# Side-chain replacements in a minibinder against an ACT domain-containing protein

The target was an ACT domain-containing protein from *Phenylobacterium* sp., possibly a single domain of it.

Target sequence: MTGPAAGAARRCFLIDASTESDALLRVLTPFAVQGVDLLEVTLVRTEGGICVRVETEGLDARRAETLTRRLEGLPVVIRVGLGWRAAAQAAA

Starting binder sequence: SKEKLKEELEKLAEKLAELFVLLNENKENREEIIKLIRENFKKMIEVIKKLGVEILGINENDDGIKIYTEDGEIVMDLKEYGFYIPSSILRR

This is the structural model for those sequences.
Amino acid sequence: MTGPAAGAARRCFLIDASTESDALLRVLTPFAVQGVDLLEVTLVRTEGGICVRVETEGLDARRAETLTRRLEGLPVVIRVGLGWRAAAQAAA
Amino acid sequence: SKEKLKEELEKLAEKLAELFVLLNENKENREEIIKLIRENFKKMIEVIKKLGVEILGINENDDGIKIYTEDGEIVMDLKEYGFYIPSSILRR
């Protein structure tokens, strides 16, 4: 049996938010409320705010749609991108 | 119709995610896998256009493809092994 065990793609969110001091916490709250397992959170400062990338585990399409709608409803959120990334093999 | 286009978009996104997994796991056939990724992504863009999304610009280079639309950027990123679609497009 030689299948690739570690190569599963992960559902990801790319969230543009405003420069309020608690924007990161507001962005992450819907994930916590829905009990979504987070594998990685990356924050980068941009000219107009912040960009938060959230990698998740075990999130199906229905839950992802629900989460997206909640994110879009937050006043601090400018845009939500939904996508996929391959799991990192080197873990570094 | 529209429901069929959304089903096709979902299938193409799943295939693209699988191709990124393959790219991350298979260092010997990278050029061929990248060609398949680019082809699959372009098919996705054609389906998105059929959903009524206006394409404002395209930037394609060795690192990936960015499609500028009225709903935001659609991104395919070969260095990060992933892609993102604005959520507003997915809900059309």

All structures and effects on binding described here were computed, and none was measured.

## Step 1: E80K and P86D

In the starting binder, loop residue E80 hydrogen-bonded through its backbone to target R85, while P86, in strand 4, grazed target V80 and G81. The E80K/P86D variant's predicted affinity was lower than that of the starting design, which remained the running best.

K80 kept the backbone bond and D86 formed a salt bridge with target R79, but binder Y84 and L90 lost their packing against target C12 and L82, respectively. Those nonpolar contacts may have been worth more than the added charge pairing.

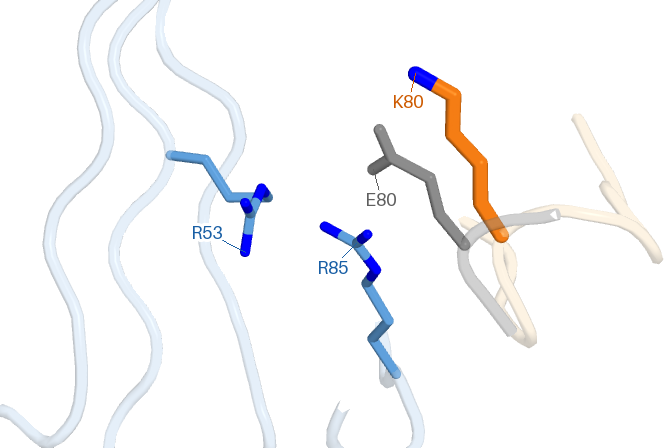
E80K beside target R53 and R85, with the old side chain in gray, the new one in orange and target residues in blue. Only one of the repeated predictions is pictured each time, with dashes for its possible hydrogen bonds; the text counts only contacts that most of the models share.

## Step 2: F20L and V21T

On binder helix 1, F20 brushed target A86, and V21 rested against target A8 and A9. Where F20L and V21T were made, modelled affinity slipped.

L20 remained peripheral, and T21 only skimmed target A86 and A87. Threonine's hydroxyl probably suited the alanine patch less well than valine's methyl, although either replacement could have been responsible.

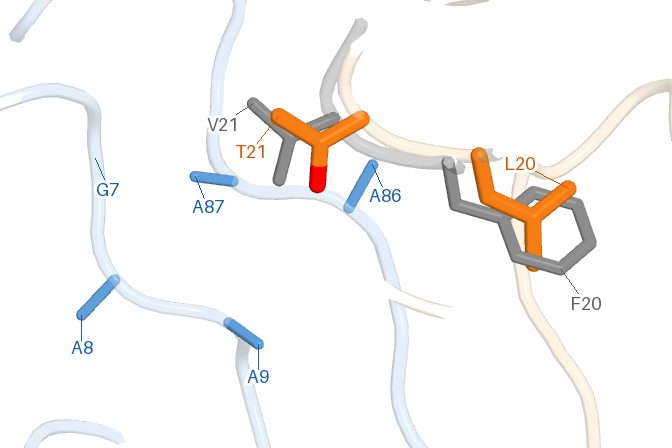
V21T and F20L with target A8, A9, A86 and A87.

## Step 3: G82Y

G82, in binder strand 4, made only faint contact with target W84 and R85. The predicted status of G82Y was diminished affinity versus the running best.

The new ring lay against target R85, so the contacts did not explain the decline. The strand may have needed a backbone shape that glycine adopts more easily.

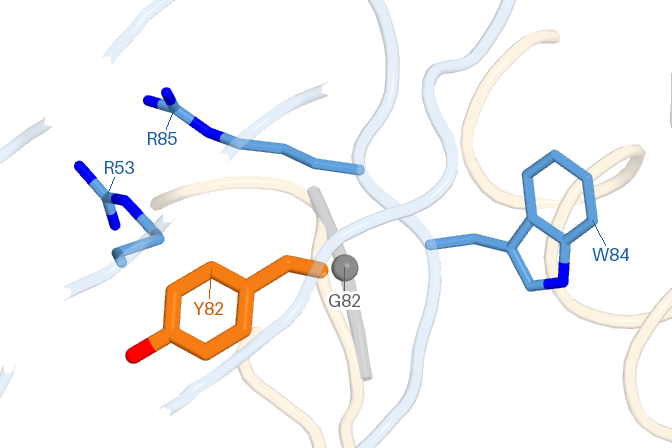
G82Y near target R53, W84 and R85.

## Step 4: V21E and Y84F

Binder V21 covered target A8 and A9, and Y84, in strand 4, sat against target C12 and L14. In the event of V21E with Y84F, affinity was expected to decrease sharply.

E21 met target G7, A8 and A86 and hydrogen-bonded to the A9 backbone, while F84 kept the tyrosine's partners and added target G83. Partly burying a carboxylate among nonpolar residues was a plausible cost, but neither replacement was tested alone.

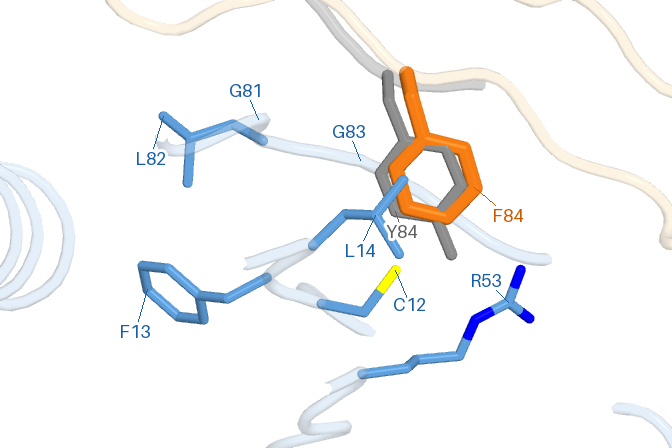
Y84F among target C12, L14 and G83.

## Step 5: F83T and S87M

Binder F83, in strand 4, both paired backbones with target W84 and packed against it. S87, in helix 3, hydrogen-bonded to target E72 and the V80 backbone. The F83T/S87M variant's computed affinity was far lower than that of the running best.

The binder could no longer be placed reliably on the target. Losing the aromatic ring, the serine hydroxyl or both may have removed an anchor.

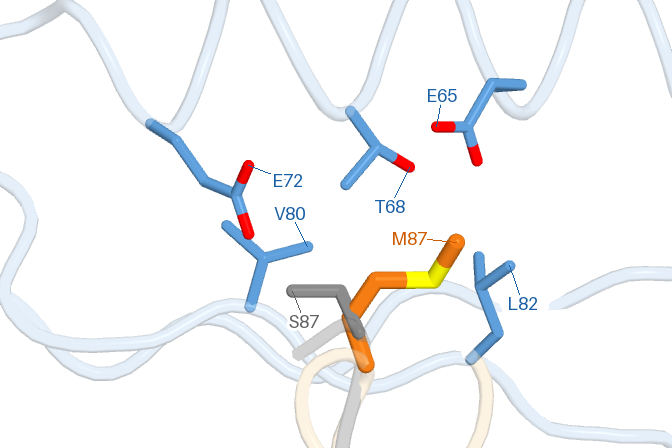
S87M with target T68, E72, V80 and L82.

## Step 6: F20W and V21R

Larger side chains replaced binder F20, at the fringe of target A86, and V21, on target A8 and A9. Where F20W and V21R were made, predicted affinity fell steeply.

Both new residues merely grazed target A86, and binder N24 lost its hydrogen bond to the target A87 backbone. The added bulk or charge probably disturbed the seating of helix 1.

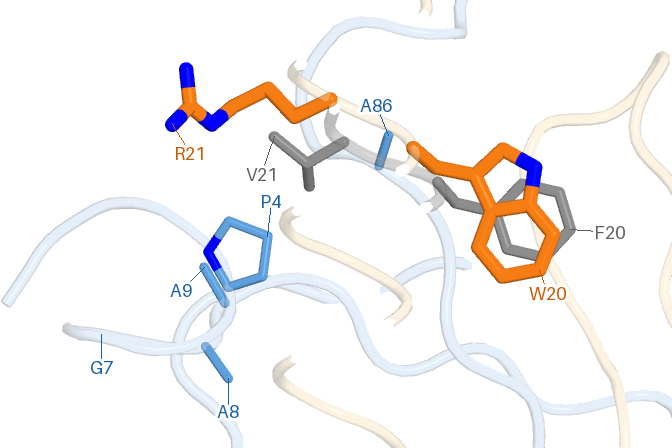
V21R and F20W near target P4, A8, A9 and A86.

## Step 7: S88D

S88, in binder helix 3, lay just within reach of target E72. S88D was predicted to retain roughly the affinity of the running best and was not carried forward.

D88 brought a like charge near target E72. At this peripheral site, water could presumably screen the repulsion.

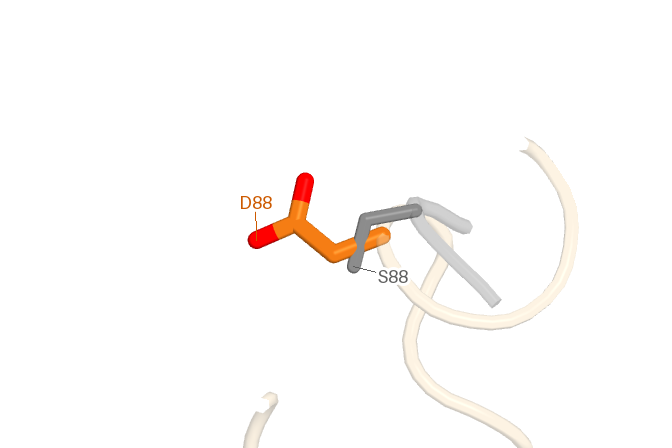
S88D, with no target residue near enough to be drawn.

## Step 8: E80L

Binder E80, whose backbone bonded to target R85, was now replaced on its own. With E80L, affinity for the target was expected to decrease.

The backbone bond survived, but leucine found no packing partner. It likely gave up a favorable charge near the target's arginines without compensation.

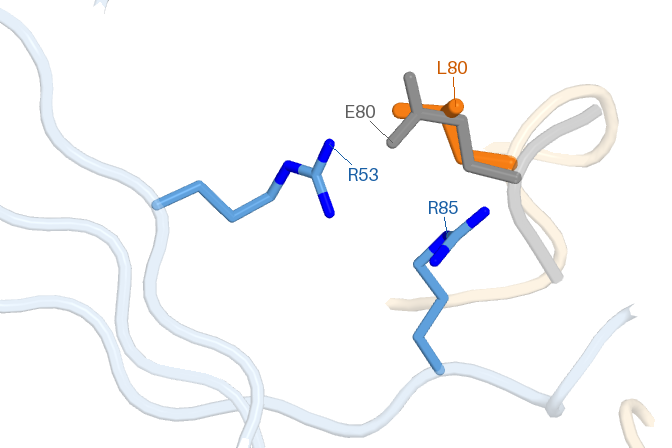
E80L beside target R53 and R85.

## Step 9: A17I

A17, on binder helix 1, set its methyl group against target W84. The A17I variant's predicted affinity was higher, and it became the running best.

I17 reached target P4, A9 and R85 as well as W84, although binder V21 lost contact with A9. The branched hydrophobic side chain seemingly filled space that alanine had left open.

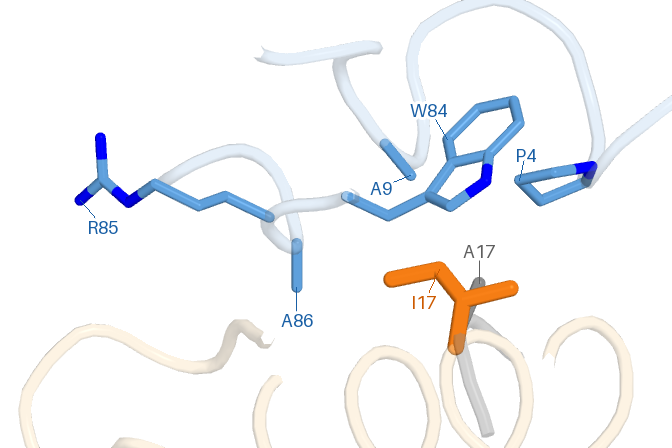
A17I among target P4, A9, W84 and R85.

## Step 10: G82M and I85S

In binder strand 4, G82 skimmed target W84 and R85, and I85 paired backbones with target L82. Where G82M and I85S were added to A17I, modelled affinity dropped markedly.

M82 leaned on target C12 and R85 and S85 kept the pairing, but binder Y84 lost its packing against target C12, as did N24 against target A86. Methionine may have crowded Y84, or serine may have supported the strand less well than isoleucine.

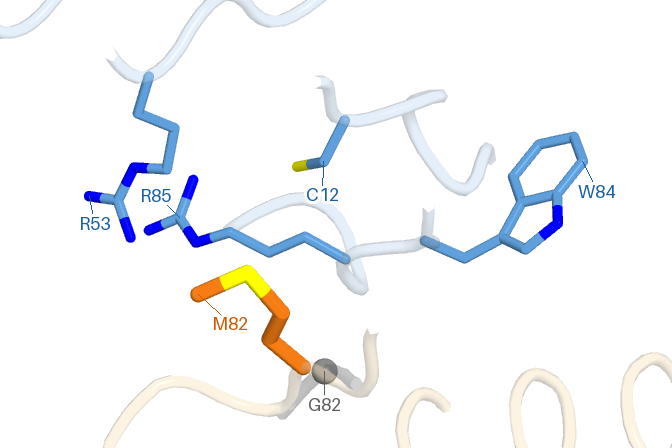
G82M with target C12, R53, W84 and R85.

## Step 11: F20I

Binder F20 had only a glancing contact with target A86. The computed status of F20I was greatly diminished affinity versus the running best.

I20 made no stable target contact, a change too small to explain the result. Phenylalanine may have served inside the binder, holding helix 1 in position.

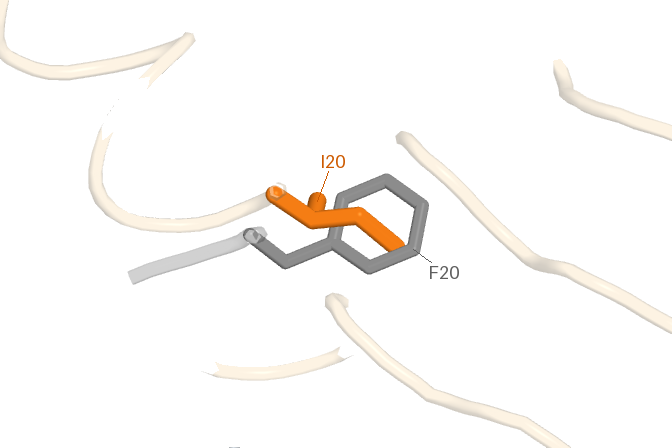
F20I, with the old binder laid onto the new pose and no target residue near enough to be drawn.

## Step 12: E80Y and Y84F

In the running best, binder E80 held target R85 through a salt bridge as well as its backbone bond, and Y84 lay on target C12 and L14. In the event of E80Y with Y84F, affinity was expected to increase, and both joined A17I in the running best.

Y80 exchanged the salt bridge for packing against target C12, R53 and R85, keeping the backbone bond. F84 spread across target C12, F13, L14, R53, L82 and G83, while some packing elsewhere was lost. Tyrosine can lie flat against arginines, and a ring without a hydroxyl is easier to bury, so either could have helped. The result also suggested that V21E had been the liability in step 4.

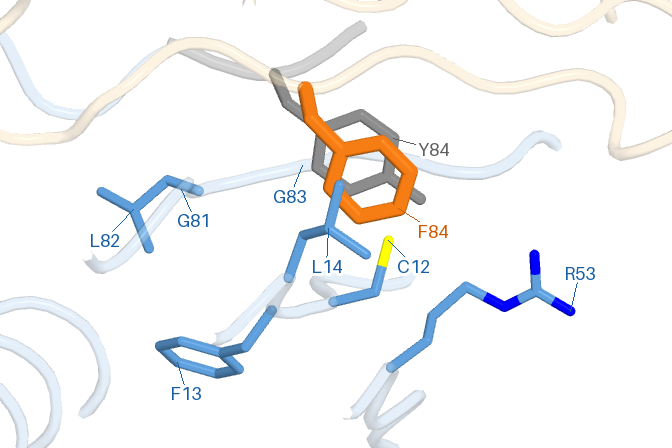
Y84F among target C12, F13, L14, R53, L82 and G83.

## Step 13: D71E

Binder loop residue D71 scarcely reached target R79. The D71E variant's predicted affinity was about the same as that of the running best, which was kept.

E71 remained equally marginal, so extending the same charge by a methylene apparently mattered little.

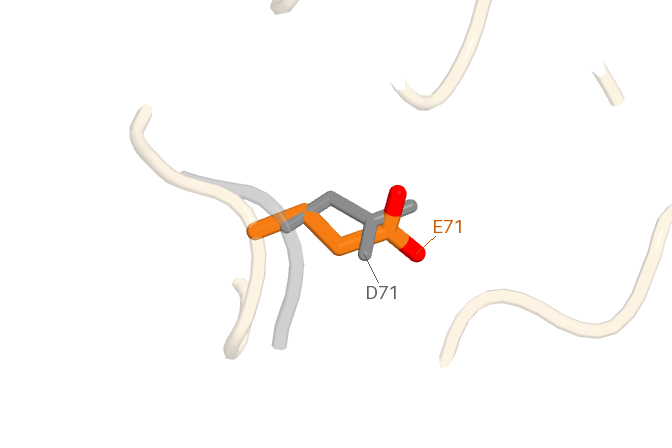
D71E, with no target residue within drawing distance.

## Step 14: K6T and G72Y

K6, on binder helix 1, had no lasting target contact, and loop residue G72 brushed target R79. Where K6T and G72Y were made, computed affinity fell sharply.

Y72 rested on target R79, but binder Y80 lost target C12, and F84 lost target F13 and R53. Replacing the glycine may have strained the loop and shifted the interface, though a cost from K6T could not be excluded.

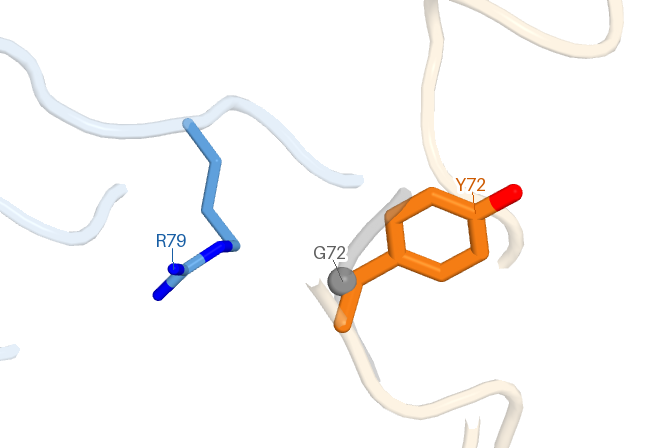
G72Y beside target R79.

## Step 15: G82E

Binder G82 still lay lightly against target W84 and R85. G82E left predicted affinity diminished versus the running best.

E82 formed salt bridges with target R53 and R85, while binder Y80 lost its packing against C12 and R53. Glutamate may have competed with Y80 for space. Since G82Y had fared poorly before Y80 was present, a backbone preference for glycine also remained plausible.

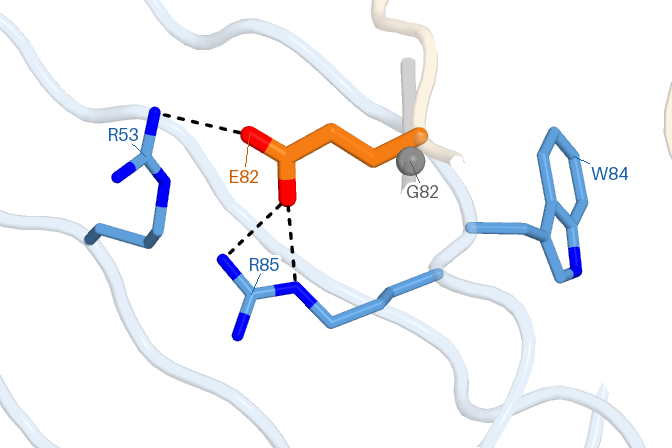
G82E with target R53, W84 and R85.

## Step 16: P86H

P86, in binder strand 4, made slight contact with target V80 and G81. In the event of P86H, affinity was expected to decrease greatly.

H86 settled against target R79, and binder F84 lost target F13. Proline's rigidity may have set the path from the strand into helix 3, a reading also consistent with the P86D-containing variant of step 1.

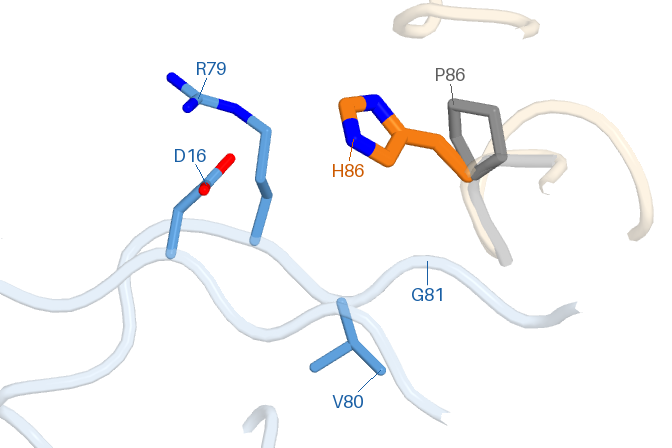
P86H near target D16, R79, V80 and G81.

## Step 17: F83H and F84G

Binder F83 lay against target W84, and F84 covered the patch around target C12 and L14. The F83H/F84G variant's modelled affinity was far lower than that of the running best.

No dependable arrangement of the complex emerged. A more polar ring at 83 and a missing side chain at 84 probably stripped away central hydrophobic packing, and glycine may also have loosened the strand.

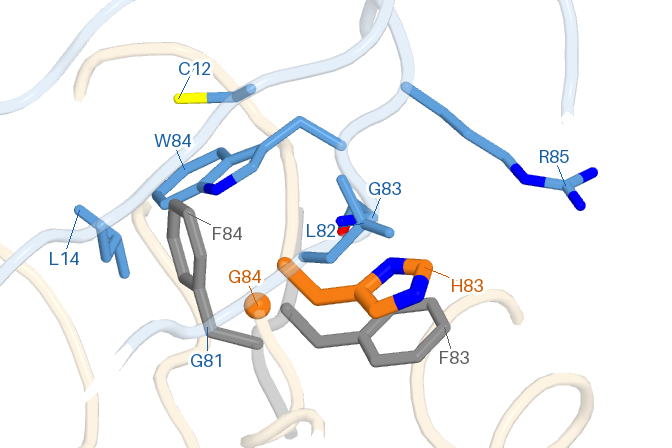
F84G and F83H with target C12, L14, G83 and W84.

## The final design and what the target favored

The best design overall came from step 12 and carried A17I, E80Y and Y84F. Its predicted affinity was far better than that of the start, and its interface was modelled with confidence.

Final binder sequence: SKEKLKEELEKLAEKLIELFVLLNENKENREEIIKLIRENFKKMIEVIKKLGVEILGINENDDGIKIYTEDGEIVMDLKYYGFFIPSSILRR

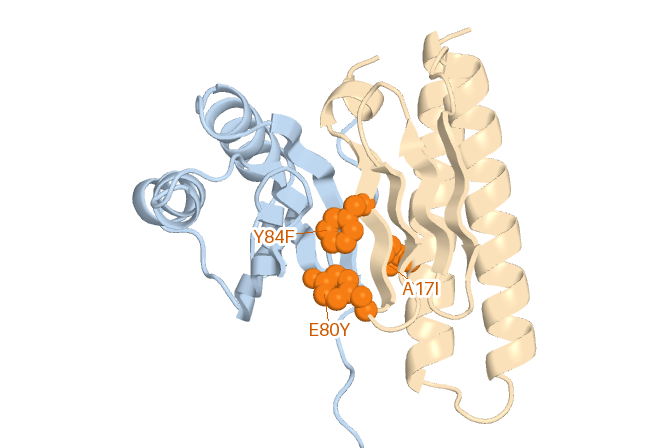
The final complex, with the target in pale blue, the binder in pale orange and side chains that differ from the start as orange spheres.

The predictions favored a binder built around strand pairing, with the backbones of binder Y81, F83, I85 and S87 bonded to target A86, W84, L82 and V80, respectively. Aromatic side chains flanked this pairing: F83 on target W84, F84 around target C12 and L14, and Y80 against target R53 and R85. The benefit of Y80 and F84 was seen only jointly.

On helix 1, the predictions favored nonpolar residues, with isoleucine at 17 against target P4 and W84 and valine at 21 against target A8. On helix 3, S87 and R91 supplied a hydroxyl and a positive charge to target E72, and L90 covered target L82, although none of these was tested alone.

The predictions argued against replacing binder F20, G82 or P86, despite their slight target contacts. Paired replacements also cautioned against polar or charged residues at 21, serine at 85, bulk at 72 and loss of the hydrophobic rings at 83 and 84. Variants that added salt bridges to the target's arginines had lower predicted affinity, whereas the favored ones extended nonpolar and aromatic packing beside the paired strands.